# Side-chain swaps in a minibinder against a Cellulomonas AcrR family regulator

The target was an AcrR family transcriptional regulator from Cellulomonas, possibly a single domain of the full protein. Its site lay mainly on two helical stretches, where nonpolar side chains sat among several arginines. All structures and binding outcomes described here were inferred by computation, and none was observed experimentally.

Target sequence: MTSSDGRSLRAQGTRARIAEAATRLFLDDGYGPTTITAVGRAAGVGVQTVYYSYPSKSDILVGCLDHAVDGADRRDAAPDLAEQPWVRAVVAEADPARRVFLHARGAAELLGRAAAVQDLVRAHAVGDPVLHAAWERDEARRRAVHRLLVEACERDGVLRAGLDVEQATDLVTLVLGPEPWNALVRRGGWSALAWVRWAHRTLLADLVPSRWEPDA

Starting binder, 64 residues: MSDSFSKLSDEEKEELKAIIEKLEKAKASGEDSEEVEVELFDWLLKHLGDSDAADDAFDSIVKR

Modelled complex:
Amino acid sequence: MTSSDGRSLRAQGTRARIAEAATRLFLDDGYGPTTITAVGRAAGVGVQTVYYSYPSKSDILVGCLDHAVDGADRRDAAPDLAEQPWVRAVVAEADPARRVFLHARGAAELLGRAAAVQDLVRAHAVGDPVLHAAWERDEARRRAVHRLLVEACERDGVLRAGLDVEQATDLVTLVLGPEPWNALVRRGGWSALAWVRWAHRTLLADLVPSRWEPDA
Amino acid sequence: MSDSFSKLSDEEKEELKAIIEKLEKAKASGEDSEEVEVELFDWLLKHLGDSDAADDAFDSIVKR
């Protein structure tokens, strides 16, 4: 459950400071060149404190990912993304076009915080079991959230014929993944809203059947 | 584009005007207008009932 122990809260704060400093160094200087000593210096803690919080550089990068996805005010367990207010709003929205827009917008907020770190984890996962496991866990967590959108569409009878829930979830996970975000927004200069509008159009075309609509 | 707006009530037209004025004020003051642009697009989706119409209307309004 949550811890109210002052020692546990201080440890969480120290882990967050280390993750924040490490994120800047990894993104600015590269993962390979960044040392645990440099992370400690940037975080304002000794090397021993860094090591106590994160036993290896790979563990630090996993901590960066968790911090980026979950936010600064963390407990020991990552919050369930499915329980966030924006996800509940998506599931509750009755209009499929607006539902997909709300979902793409919520994904964009997460990607804006996390996509660069997700890219680093994926890029260094080959040959690193810690990073590979983190990459798989992150993708599975994102997929579970995207499945909730798809299940809401299926429940309402608006999912395109020929797609099952798993196939539709695969498509959402692809379109709303870190790679299109990094390619279009981070490297391509697109605004977040331009990406959201593109993702929204793309997902509507793939998920929801075109249909004539009598004047409602 | 003109067909997209023909179904809006007078009240809906006033709401849209208010959002557009907010957008113009943010741009004139040099503030980040992204939140207002999101509000505009969400409003258009809700009231035009068609994502293509909302896209076209958004582009027309933002680009003049």

In the starting model, the binder's second helix supplied Glu34, Val38, Phe41, Asp42 and Leu45 to the interface, and its third supplied Asp55, Phe58 and Asp59. Each step was made from the best design so far and compared with it. Below, residues numbered up to 64 belong to the binder, and all higher numbers belong to the target.

## Step 1: serine in place of Asp59

This swap came out behind the starting design in the prediction. Asp59, on the third helix, had formed a salt bridge with the target's Arg197, whereas serine made a hydrogen bond to it. A neutral hydroxyl was probably a weaker partner for arginine than a carboxylate.

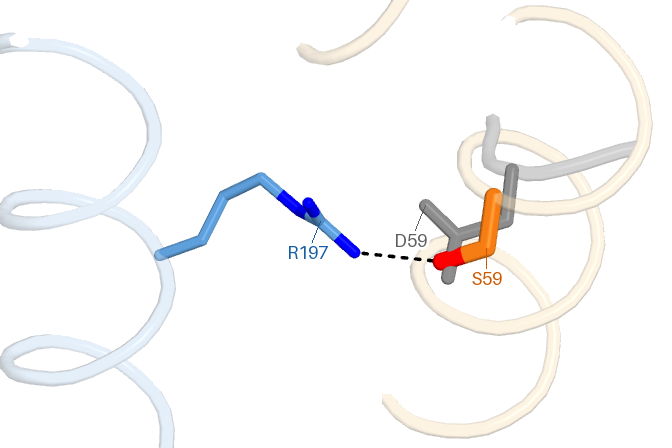
Serine (orange) in place of Asp59 (gray) beside the target's Arg197 (blue), in the colours used for all close-ups. Each close-up shows one of several predicted models, with close polar atoms joined by dashes; the text goes by what most predictions agree on, which may be fewer bonds.

## Step 2: arginine in place of Lys7, glycine in place of Ser51, lysine in place of Phe58

The prediction put this variant far behind, and no reliable binding arrangement emerged. Lys7, in a loop, had lacked lasting target contacts, Ser51 had only grazed His200 and Leu204, and Phe58 had rested against Leu193 and Arg197. Putting a positive charge near Arg197 may have hurt, as may glycine's tendency to loosen a helix, but the effects could not be separated.

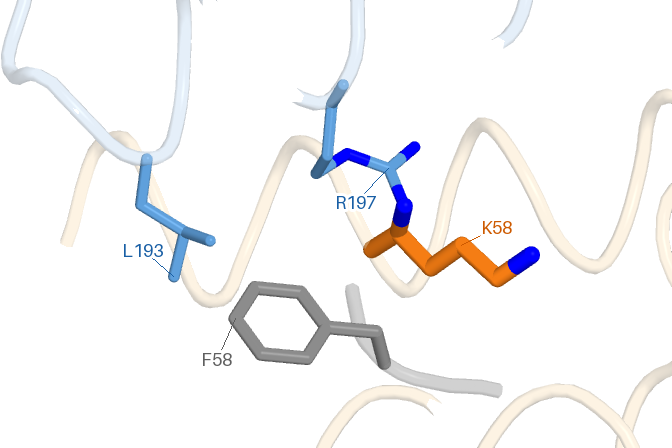
Lysine in place of Phe58, with the target's Leu193 and Arg197.

## Step 3: valine in place of Phe41

The variant came out about level in the prediction and was not adopted. Phe41 had lain against the target's Phe101 and Arg197, and valine retained only Phe101. Meanwhile, Val38 picked up contact with Phe101 and Asp42 lost it. An aromatic ring at position 41 appeared dispensable in this background.

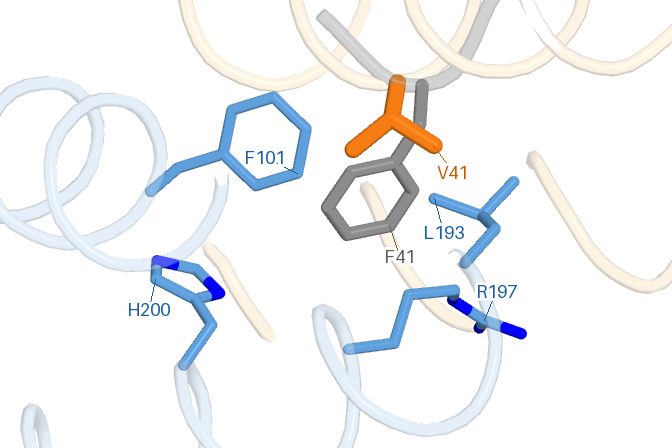
Valine in place of Phe41, with the target's Phe101, Leu193, Arg197 and His200.

## Step 4: arginine in place of Asp55

Arginine came out behind in the prediction, and the binder could not be placed with confidence. Asp55 had formed salt bridges with the target's Arg197 and Arg201, along with a backbone hydrogen bond to Arg197. Reversing the charge beside these arginines plausibly turned attraction into repulsion.

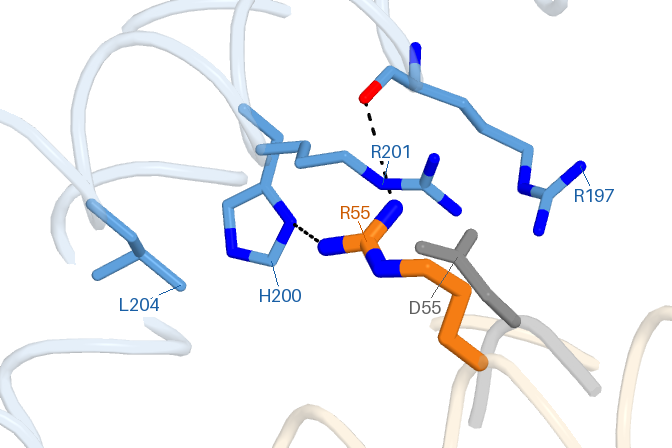
Arginine in place of Asp55, with the target's Arg197, His200, Arg201 and Leu204.

## Step 5: tyrosine in place of Glu35

In the prediction, this swap fell behind. Glu35, on the second helix, had only brushed the target's Arg105, and tyrosine found no stable partner. Elsewhere, Asp55 stopped packing against Arg201. Glutamate may have offered electrostatic attraction to Arg105 even without close contact.

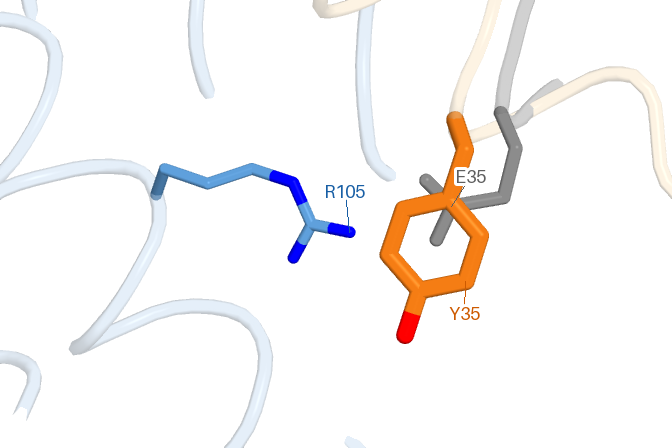
Tyrosine in place of Glu35, with the target's Arg105.

## Step 6: phenylalanine in place of Val38

Phenylalanine came out ahead in the prediction, giving a new best design so far. Valine had touched the target's Arg105 and Leu193. The ring kept these contacts and also reached Phe101, Ala192 and Val196. It appeared to fill a largely nonpolar space between the target's helices that valine was too short to span.

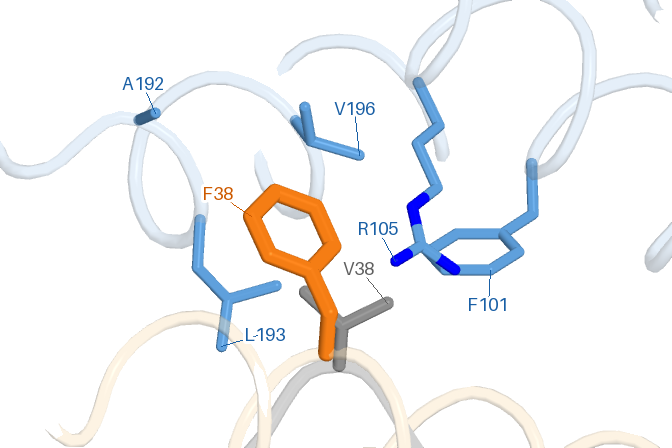
Phenylalanine in place of Val38, with the target's Phe101, Arg105, Ala192, Leu193 and Val196.

## Step 7: tyrosine in place of Phe38, Lys46 and Phe58

Together, these swaps came out behind the Phe38 design in the prediction. Tyr38 kept most of phenylalanine's partners but lost Ala192. Tyr46 only skimmed Arg98, against which lysine had packed, while Tyr58 preserved the contacts with Leu193 and Arg197. A hydroxyl may have been awkward in the nonpolar space around position 38, though no single swap could be blamed.

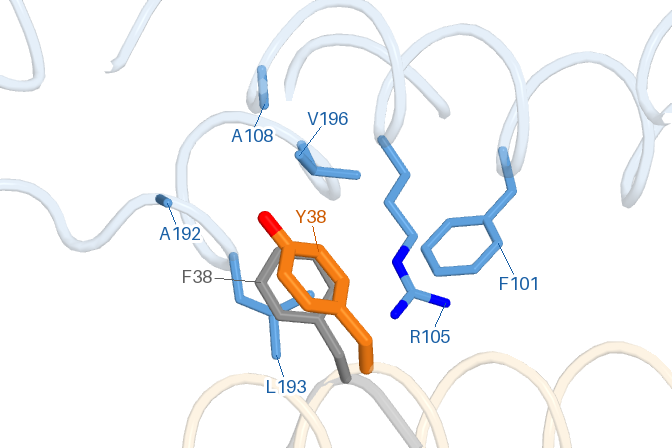
Tyrosine in place of Phe38, with the target's Phe101, Arg105, Ala108, Ala192, Leu193 and Val196.

## Step 8: tryptophan in place of Phe58

The larger ring finished behind in the prediction. Like phenylalanine, it lay against the target's Leu193 and Arg197. Phe41 gained contact with Leu193, but the backbone hydrogen bond between Asp55 and Arg197 disappeared. The added bulk found no new partner and may have shifted the third helix.

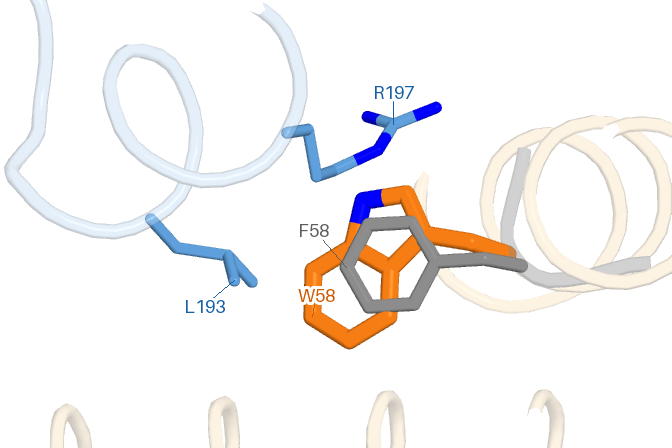
Tryptophan in place of Phe58, with the target's Leu193 and Arg197.

## Step 9: leucine in place of Phe38

The prediction placed leucine behind phenylalanine. It still touched the target's Phe101, Arg105, Leu193 and Val196, but missed Ala192. New contacts from Glu37 to Leu193 and from Phe41 to His200 evidently did not compensate. Nonpolar character alone seemed insufficient here, and the ring's reach and flat shape probably mattered.

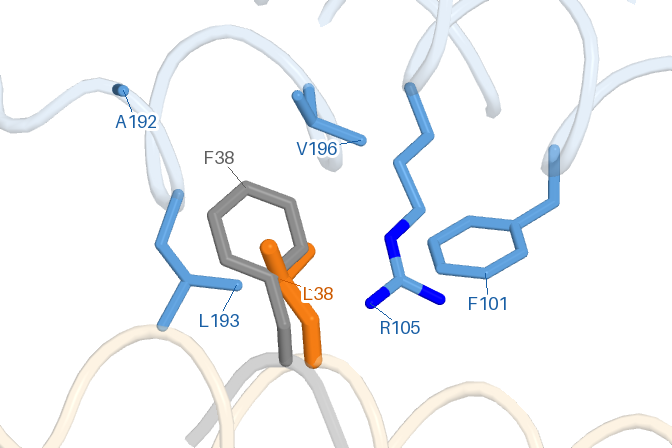
Leucine in place of Phe38, with the target's Phe101, Arg105, Ala192, Leu193 and Val196.

## Step 10: tyrosine in place of Glu34

This variant also trailed in the prediction. Glu34 had hydrogen bonded to the target's backbone at Ala192 and Leu193, whereas tyrosine merely leaned against Ala192. A carboxylate suits exposed backbone amides near the start of a helix, and ring packing was apparently a poor substitute.

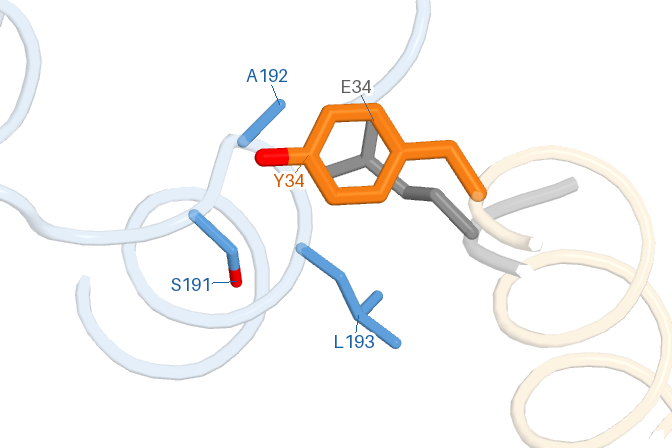
Tyrosine in place of Glu34, with the target's Ser191, Ala192 and Leu193.

## Step 11: asparagine in place of Ser51

Asparagine came out behind in the prediction. Ser51, on the third helix, had made only glancing contact with the target's His200 and Leu204, while asparagine packed against Leu204. The added contact did not explain the result, although a polar amide is an indifferent match for leucine.

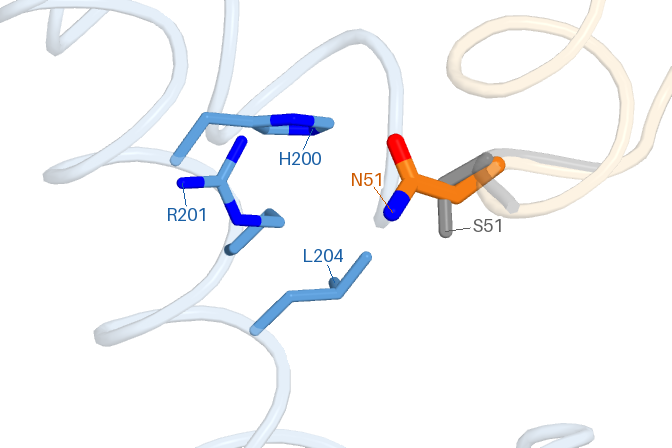
Asparagine in place of Ser51, with the target's His200, Arg201 and Leu204.

## Step 12: tryptophan in place of Asp55

This swap came out ahead in the prediction and joined Phe38 in the best design so far. Aspartate's salt bridges with Arg197 and Arg201 and its backbone hydrogen bond gave way to packing against Arg197 and a hydrogen bond to His200. Elsewhere, Glu34 and Glu37 settled against Leu193 and Phe41 against His200, while Phe41 and Phe58 lost Arg197 and Leu45 lost His200.

An indole ring can lie against arginine while donating a hydrogen bond, which may have outweighed the lost charge pairing. The result suggested that the setback in step 4 owed more to the introduced arginine than to the missing aspartate.

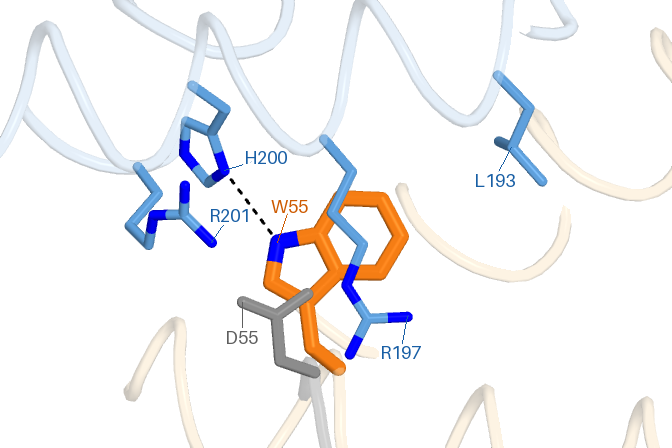
Tryptophan in place of Asp55, with the target's Leu193, Arg197, His200 and Arg201.

## Step 13: glutamate in place of Phe38, isoleucine in place of Phe41, aspartate in place of Gly49

The combination came out behind in the prediction. Glu38 retained only the target's Arg105, giving up Phe101, Leu193 and Val196, and Ile41 kept Phe101 but lost His200. Asp49, in a loop, gained a backbone hydrogen bond with Arg211, which glycine had scarcely touched. Neighbouring contacts shifted too, and Glu34 lost its bond to Ala192. A charge in the nonpolar space at position 38 was a likely cost, but it was not tested alone.

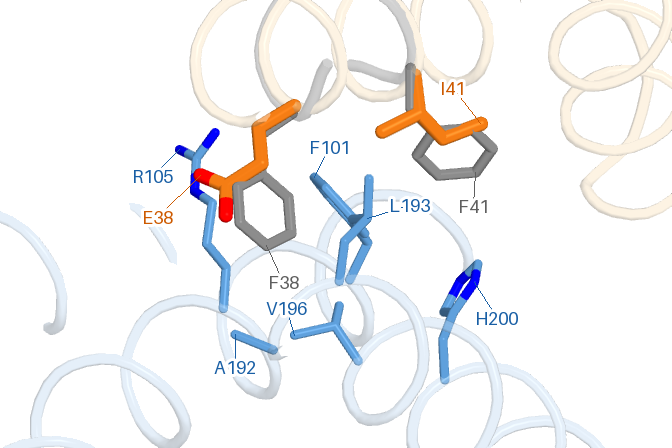
Glutamate in place of Phe38 and isoleucine in place of Phe41, with the target's Phe101, Arg105, Ala192, Leu193, Val196 and His200.

## Step 14: lysine in place of Gly49

The prediction was essentially unchanged, and glycine was retained. Gly49 had only grazed the target's Arg211, and lysine made no persistent contact. This loop position seemed to accommodate a long side chain without benefiting from it.

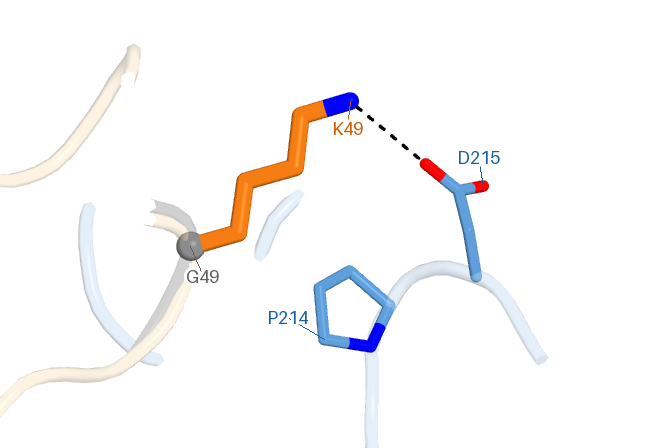
Lysine in place of Gly49, with the target's Pro214 and Asp215.

## Step 15: alanine in place of Leu45, glutamate in place of Asp50, tyrosine in place of Phe58

These swaps left the design far behind in the prediction. Leu45 had nestled against the target's Ala97, Arg98 and Phe101, none of which alanine held. In the loop, Glu50 did not maintain aspartate's salt bridge with Arg211. Tyr58 stayed on Leu193, but Glu34 and Glu37 no longer packed there. The lost nonpolar packing and the lost salt bridge could both have contributed.

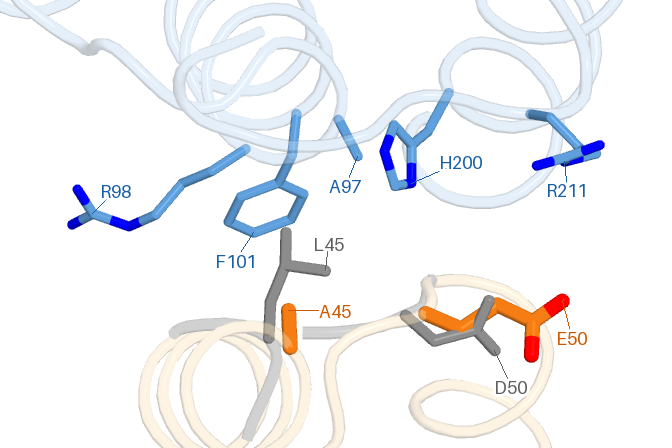
Alanine in place of Leu45 and glutamate in place of Asp50, with the target's Ala97, Arg98, Phe101, His200 and Arg211.

## Step 16: valine in place of Leu45, lysine in place of Gly49, alanine in place of Ser51

This set came out ahead in the prediction and was carried forward in full. Val45 kept the target's Ala97 and Arg98 while releasing Phe101, and Lys49 now lay against Asp95. Ala51, like serine, only brushed Ala97, His200 and Leu204, and Phe38 regained Ala192. Since Lys49 alone had made little difference, the gain probably involved the other swaps or their combination. Valine may have allowed closer seating, and alanine may have steadied the third helix.

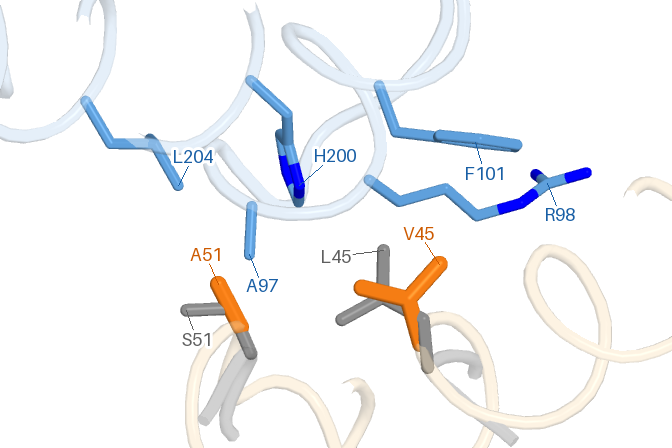
Valine in place of Leu45 and alanine in place of Ser51, with the target's Ala97, Arg98, Phe101, His200 and Leu204.

## The final design

The design from step 16 was the best overall, coming out far ahead of the start in the prediction, with a confidently modelled interface. It carried Phe38, Val45, Lys49, Ala51 and Trp55.

Final binder sequence: MSDSFSKLSDEEKEELKAIIEKLEKAKASGEDSEEVEFELFDWLVKHLKDADAAWDAFDSIVKR

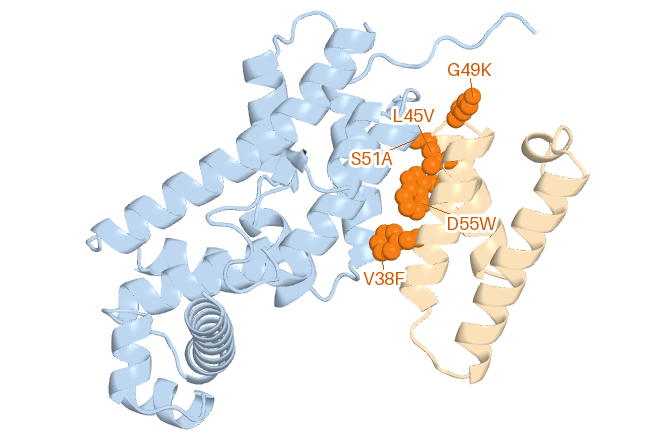
The whole final complex, with the target in pale blue, the binder in pale orange and the side chains that differ from the start as orange spheres.

## What the predictions favored against this target

The predictions favored aromatic side chains at two binder positions. Phenylalanine at 38 spanned the target's Phe101, Arg105, Ala192, Leu193 and Val196, outperforming valine and leucine. Tryptophan at 55 lay against Leu193, Arg197 and Arg201 in the final model and hydrogen bonded to His200. Around these, phenylalanine was preferred to tryptophan at 58, and position 41 tolerated valine when tested early on. Valine at 45 and alanine at 51 were supported only as part of a combination with lysine at 49.

Acidic binder residues suited the surrounding polar groups. Glu34 bonded to the target's backbone at Ala192 and Leu193, Glu35 paired with Arg105 despite lying near Glu109, and Asp59 paired with Arg197. Replacing any of them was disfavored in the swaps tried. Asp42 and Asp52 formed further modelled salt bridges, with Arg98 and Arg201 respectively, but were never varied.

The predictions argued against positive charge at 55, tyrosine at 34 or 35, and asparagine at 51. Less certainly, because the swaps came in groups, they also argued against a polar or charged side chain at 38, lysine at 58, alanine at 45 and lengthening Asp50.